Single-residue changes in a minibinder against a Paramecium ubiquitin-like domain-containing protein

Target, a ubiquitin-like domain-containing protein from Paramecium, or possibly one domain of it: MEPLKIYLRIKRENRVFFFECSLLDPVEILKRKLLPYYKQEIQDMRIYFGDRLLDDKANLQDQAVPNDSCLILKLRKGMSGEWDE

Starting minibinder, 92 residues: GDDPDTLTLDYKRGDFAIQEDPDNPNYILIRTRLPLSRVKRVRRVRVEDPNGKTKTVKGEIIGYEPDEDLAAIRVPKAELAKLLPFSFLLRR

In silico complex, binder last:
Amino acid sequence: MEPLKIYLRIKRENRVFFFECSLLDPVEILKRKLLPYYKQEIQDMRIYFGDRLLDDKANLQDQAVPNDSCLILKLRKGMSGEWDE
Amino acid sequence: GDDPDTLTLDYKRGDFAIQEDPDNPNYILIRTRLPLSRVKRVRRVRVEDPNGKTKTVKGEIIGYEPDEDLAAIRVPKAELAKLLPFSFLLRR
Repeated sequence: MEPLKIYLRIKRENRVFFFECSLLDPVEILKRKLLPYYKQEIQDMRIYFGDRLLDDKANLQDQAVPNDSCLILKLRKGMSGEWDE
Repeated sequence: GDDPDTLTLDYKRGDFAIQEDPDNPNYILIRTRLPLSRVKRVRRVRVEDPNGKTKTVKGEIIGYEPDEDLAAIRVPKAELAKLLPFSFLLRR
């Protein structure tokens, strides 16, 4: 469904990811695109739109993520288990 | 496109990552999935801006993670800065 395609930026620290996906994709799809770049599990990733933590199981449309949005990736790393600030 | 020596990046159609080279601030590192056969041949990066205009710059493969087919390509930052919409996307 070409009209449902959206383009997103996801930022963490100094790195910017440019992803193409569908409004009907669950947010988990974005995390799976990130797996080759990080040695993390999906449960150790959080994706935010503004201050709102996105739910992996809901799609982008239901969570009101517009086309061309810039999202924030936060990871849980290390033995402390603490999230990025 | 079809040229195996050229990696084409369209910010609306590709999955890739960019960052400033931490060791060489005059360069940008581009990371994307590429099969090994392409990694051995890529010497240029063609960037398409949001208006459909393209520009081709020299690119150097500086790393490859075979388990993920993830290539790292170094390009001069100044040449990309001349692509106004692309340079805007780099600014955060």

The site on the target comprised a strand running from Arg15 to Glu20, the nearby Tyr7, and the helical residues Lys33, Pro36 and Tyr37. In the starting complex, the binder's second strand paired with that target strand through backbone hydrogen bonds, while binder Arg31, Glu68 and Leu70 lay against the helical patch. All structures and binding effects described here came from computation rather than measurement. Each round made one change to the parent sequence, meaning the best design up to that point.

Round 1 changed binder leucine 89 to glutamate, and compared with the parent sequence the variant showed a large loss of predicted affinity. Leu89, in the second helix, had no persistent contact with the target, yet the variant could not be placed with confidence. Direct contacts did not explain this, although a charge may have disturbed the helix's own packing.

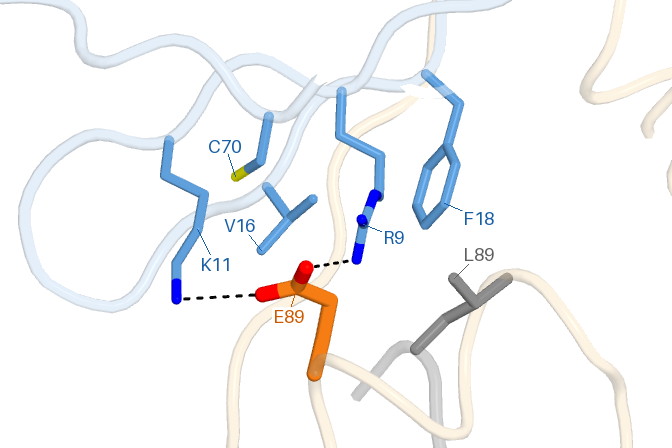
Leucine 89 to glutamate, with the old side chain in gray, the new one in orange, and target Arg9, Lys11, Val16, Phe18 and Cys70 in blue. Each close-up shows one of several predicted models, with close polar atoms joined by dashes; the text goes by what most predictions agree on, which may be fewer bonds.

In round 2, the alanine 17 to isoleucine variant bound far less favorably than the parent sequence in the modelled complex. Binder Ala17, in the second strand, fitted its methyl group among target Arg15, Phe17 and Tyr37. Isoleucine gave no reliable binding arrangement, suggesting that this space could not accommodate a larger, branched side chain.

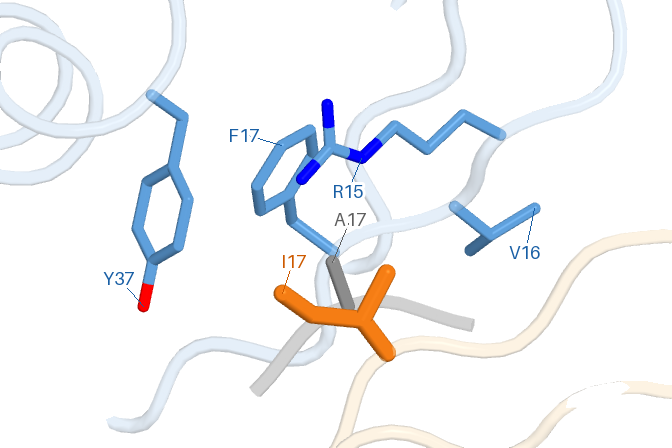
Alanine 17 to isoleucine, with target Arg15, Val16, Phe17 and Tyr37.

Round 3 changed isoleucine 18 to glycine; predicted binding was greatly diminished. Binder Ile18, also in the second strand, had shared a backbone hydrogen bond with target Val16 and rested against target Phe18. The variant's placement was uncertain. Glycine offers no side chain for packing and makes a strand more flexible, and either could have contributed.

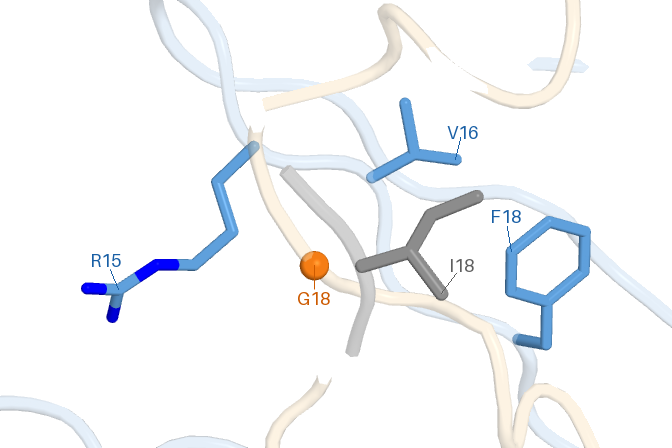
Isoleucine 18 to glycine, overlaid on the parent's pose, with target Arg15, Val16 and Phe18.

For round 4, our model estimated that changing phenylalanine 16 to isoleucine sharply diminished binding. Binder Phe16, in the same strand, had met target Phe18 through both backbone hydrogen bonding and packing. No dependable complex emerged with isoleucine. Since isoleucine is also hydrophobic and suits strands, the flat aromatic ring was probably what mattered.

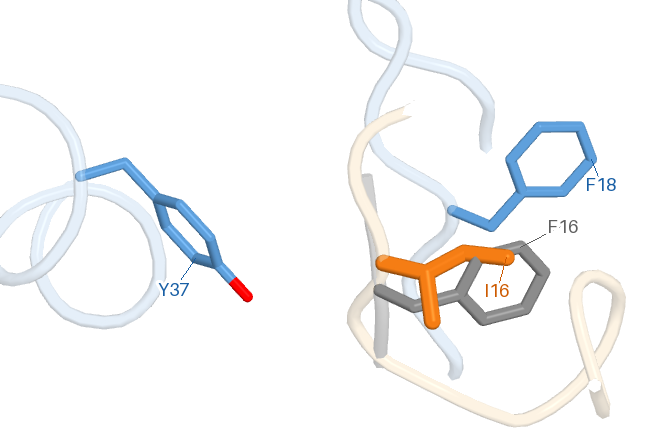
Phenylalanine 16 to isoleucine, with target Phe18 and Tyr37.

In round 5, the binder carrying aspartate 15 to asparagine showed much lower predicted affinity than the parent sequence. Binder Asp15, in the loop before the second strand, had touched target Phe19, formed a salt bridge with target Lys33 and hydrogen-bonded to the backbone of target Glu20. Asparagine, similar in size but neutral, left the complex poorly defined, which pointed to a need for the carboxylate.

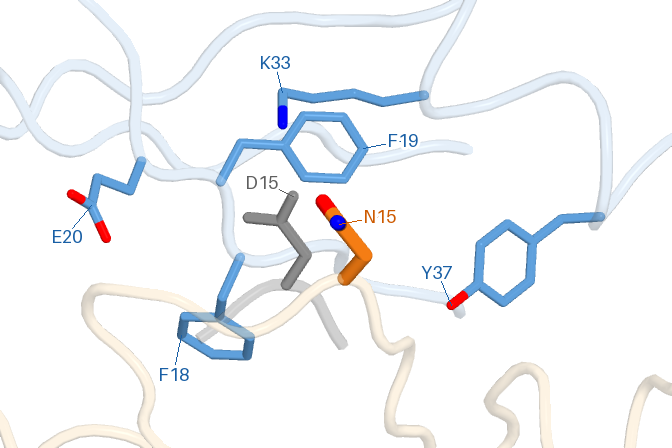
Aspartate 15 to asparagine, with target Phe18, Phe19, Glu20, Lys33 and Tyr37.

In round 6, the glutamine 19 to glutamate variant was computed to bind more favorably than the parent sequence. Binder Gln19, in the second strand, had lain against target Arg15 and hydrogen-bonded to it. Glutamate kept that packing, formed a salt bridge with the arginine and also touched target Asn14. Adding a complementary charge with little change in shape was the likely benefit. This variant became the parent sequence.

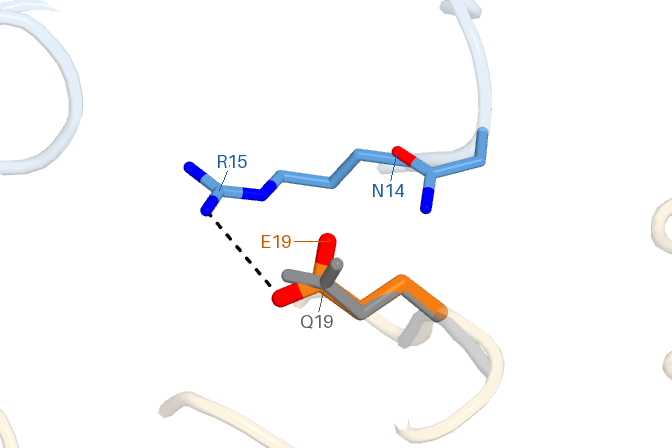
Glutamine 19 to glutamate, with target Asn14 and Arg15.

Round 7 changed alanine 17 to glutamate; modelled binding was severely diminished. Alanine's contacts with target Arg15, Phe17 and Tyr37 gave way to an uncertain placement. Although the arginine offered a possible charge partner, glutamate was probably too large and too polar for a space bordered by aromatic rings.

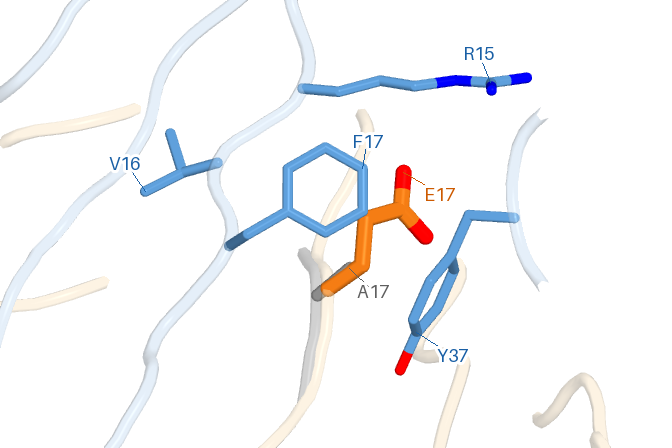
Alanine 17 to glutamate, with target Arg15, Val16, Phe17 and Tyr37.

For round 8, our model estimated that changing isoleucine 18 to arginine greatly weakened binding. Isoleucine had paired with the backbone of target Val16 and packed against target Phe18, whereas the arginine variant could not be positioned reliably. A long, charged side chain appeared to be a poor match for this hydrophobic face of the target strand.

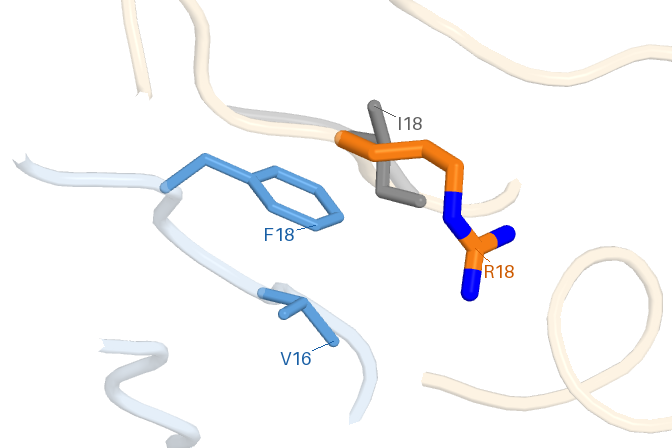
Isoleucine 18 to arginine, overlaid on the parent's pose, with target Val16 and Phe18.

In round 9, the binder carrying aspartate 15 to tryptophan showed a large drop in predicted affinity relative to the parent sequence. No well-defined complex was obtained. Tryptophan could not reproduce aspartate's salt bridge with target Lys33, and its bulk may also have crowded target Phe19 and the backbone of target Glu20.

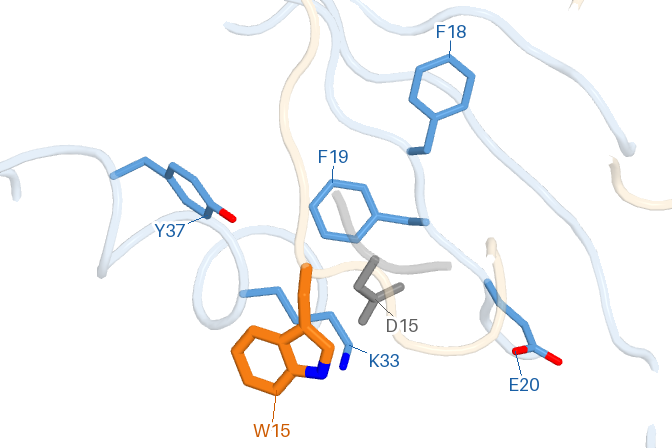
Aspartate 15 to tryptophan, with target Phe18, Phe19, Glu20, Lys33 and Tyr37.

In round 10, the glutamate 19 to tyrosine variant was computed to bind much less favorably than the parent sequence. Binder Glu19 had touched target Asn14 and paired its charge with target Arg15, while tyrosine left the binder's position in doubt. Neutral glutamine had supported a complex here, so the bulky ring probably carried a cost beyond the lost charge.

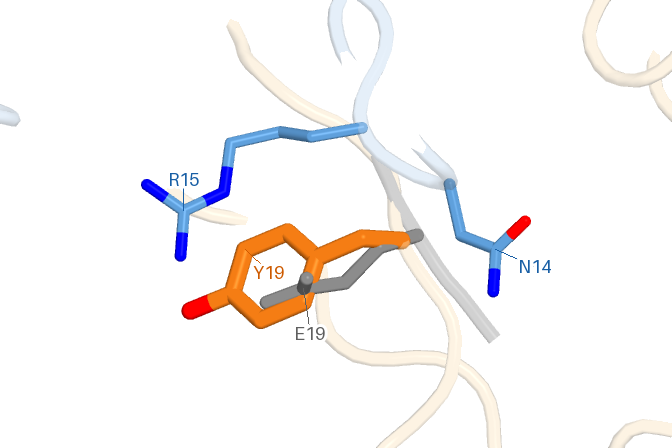
Glutamate 19 to tyrosine, with target Asn14 and Arg15.

Round 11 changed lysine 12 to arginine; predicted binding was roughly preserved. Binder Lys12, in a loop, had leaned on target Tyr7 and hydrogen-bonded to it through its own backbone. Arginine, likewise long and positive, kept the packing without the hydrogen bond, suggesting that this bond contributed little. The parent sequence retained lysine.

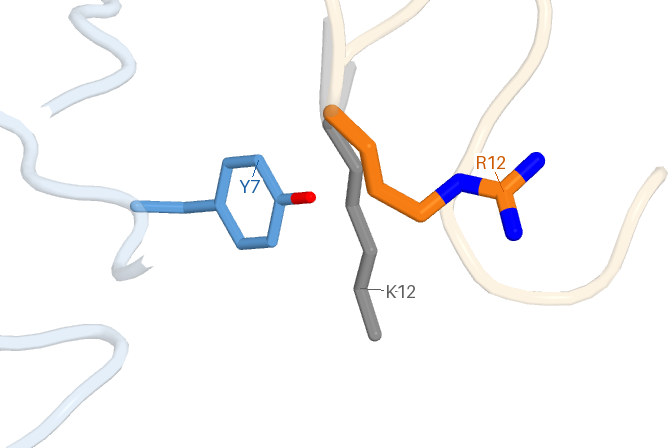
Lysine 12 to arginine, with target Tyr7.

Round 12 repeated isoleucine 18 to glycine, now with binder Glu19 present, and our model again estimated greatly diminished binding. The contacts with target Val16 and Phe18 gave way to a complex too uncertain to interpret. The neighboring salt bridge apparently could not make up for the missing isoleucine.

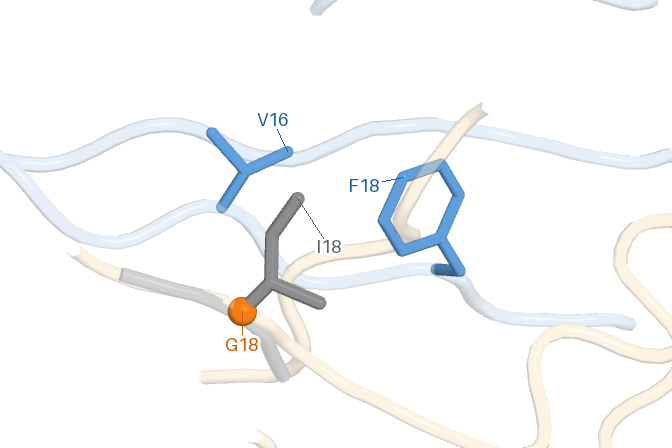
Isoleucine 18 to glycine, overlaid on the parent's pose, with target Val16 and Phe18.

In round 13, the binder carrying alanine 17 to leucine showed a large loss of computed affinity against the parent sequence. Leucine kept alanine's contacts with target Arg15, Phe17 and Tyr37 and added one with target Val16. However, binder Asp15 lost its hydrogen bond to the backbone of target Glu20, and binder Pro85 lost contact with target Phe18. The extra bulk may have shifted the partners out of their close fit, consistent with the results for isoleucine and glutamate here.

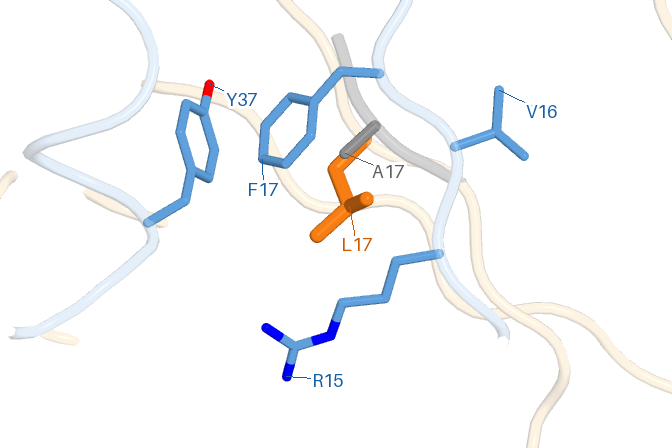
Alanine 17 to leucine, with target Arg15, Val16, Phe17 and Tyr37.

In round 14, the isoleucine 18 to lysine variant was modelled as binding far less favorably than the parent sequence. Where isoleucine had engaged target Val16 and Phe18, lysine yielded no trustworthy arrangement. Together with glycine and arginine, this suggested that the position needed a hydrophobic side chain that favors strand geometry.

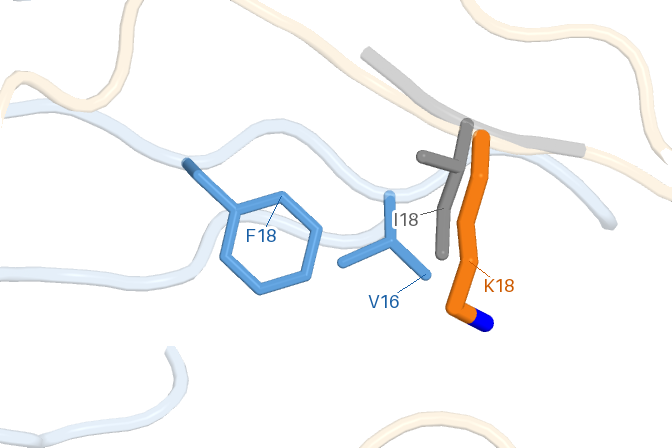
Isoleucine 18 to lysine, overlaid on the parent's pose, with target Val16 and Phe18.

Round 15 changed arginine 13 to histidine; expected binding was about the same. Binder Arg13, in a loop, had only grazed target Tyr7 and Glu20, and histidine brushed only the latter. Such a peripheral position probably had little to lose, and the change was not carried forward.

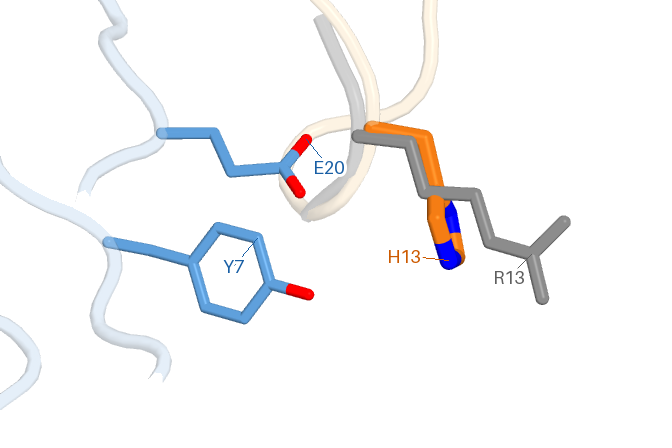
Arginine 13 to histidine, with target Tyr7 and Glu20.

For round 16, our model estimated that changing glutamate 68 to leucine strongly diminished binding. Binder Glu68, in a loop, had rested on target Pro36 and formed a salt bridge with target Lys39. Leucine kept only the proline contact, and binder Lys12 lost its backbone hydrogen bond to target Tyr7. That bond had seemed dispensable in round 11, making the lost charge the likelier cause, although the salt bridge did not appear in every complex containing Glu68.

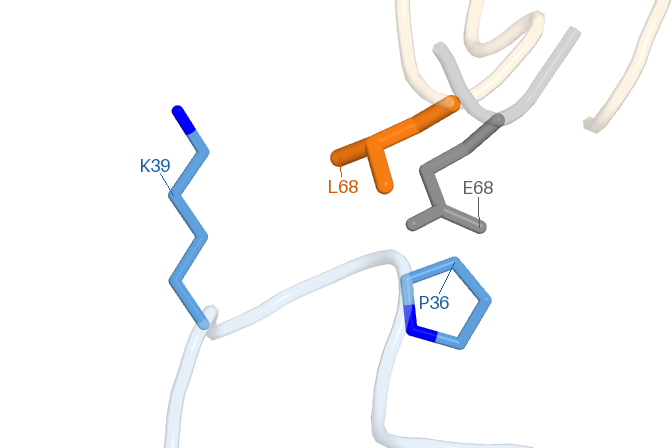
Glutamate 68 to leucine, with target Pro36 and Lys39.

In round 17, the binder carrying aspartate 15 to alanine showed far lower predicted affinity than the parent sequence. Alanine had no group to bond with target Lys33 or the backbone of target Glu20, and the binding geometry was unresolved. Small, similar-sized and large neutral replacements had all fared alike, strengthening the case for the carboxylate.

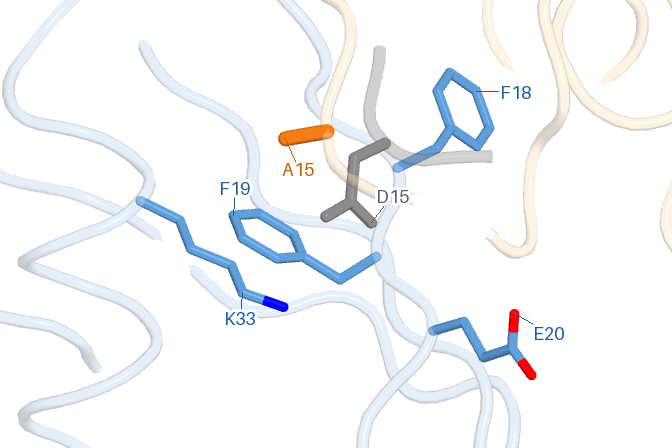
Aspartate 15 to alanine, with target Phe18, Phe19, Glu20 and Lys33.

In round 18, the valine 42 to isoleucine variant was predicted to bind more favorably than the parent sequence. Neither side chain at this binder loop position made lasting contact with the target, but binder Phe88, in the second helix, gained a contact with target Phe18. The slightly larger residue may have adjusted packing within the binder, though the contacts did not establish a mechanism. The change was kept.

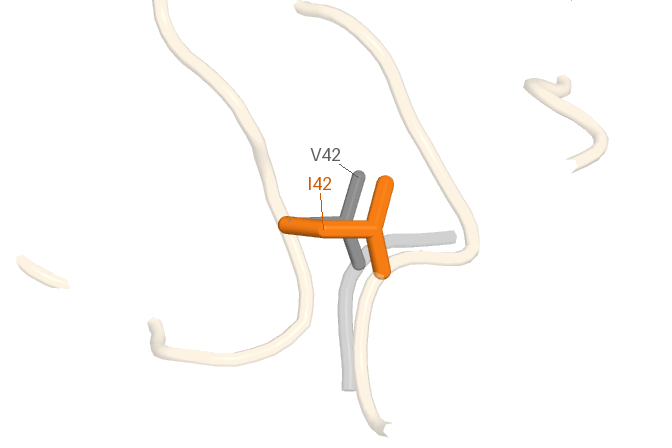
Valine 42 to isoleucine, with no target residue near enough to be drawn.

The best design overall combined glutamine 19 to glutamate with valine 42 to isoleucine: GDDPDTLTLDYKRGDFAIEEDPDNPNYILIRTRLPLSRVKRIRRVRVEDPNGKTKTVKGEIIGYEPDEDLAAIRVPKAELAKLLPFSFLLRR

It was predicted to bind far more favorably than the starting design, and its interface was modelled with confidence.

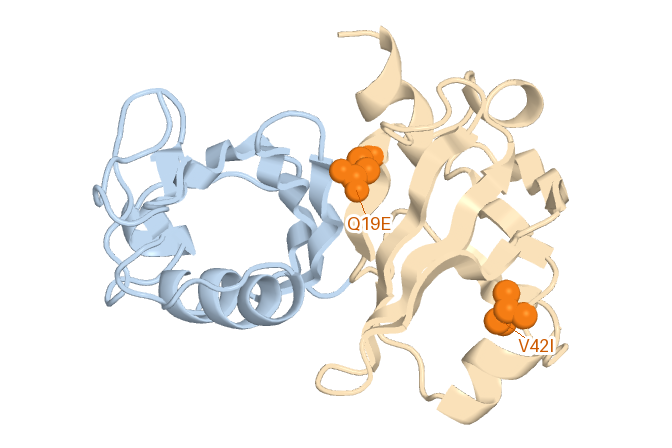
The whole final complex, with the target in pale blue, the binder in pale orange and the side chains that differ from the start as orange spheres.

Taken together, the predictions favored a binder strand paired with the backbone of target Val16 and Phe18, with side chains matched to each face. On one face, they favored an aromatic ring at binder position 16 and a branched hydrophobic residue at position 18, both against target Phe18, which binder Tyr11, Pro85 and Phe88 also contacted in the final complex. On the other, they favored a very small residue at position 17, beside target Phe17 and Tyr37, flanked by aspartate at 15 for target Lys33 and glutamate at 19 for target Arg15. Beyond the strand, they favored glutamate at binder position 68, near target Pro36 and Lys39, along with isoleucine at 42 and leucine at 89, both probably acting indirectly. Binder positions 12 and 13 each tolerated the one replacement tried. The predictions argued against removing the negative charge at 15 or 68, replacing the ring at 16, enlarging 17, placing glycine or a positive charge at 18, putting a bulky aromatic residue at 19, and introducing a negative charge at 89.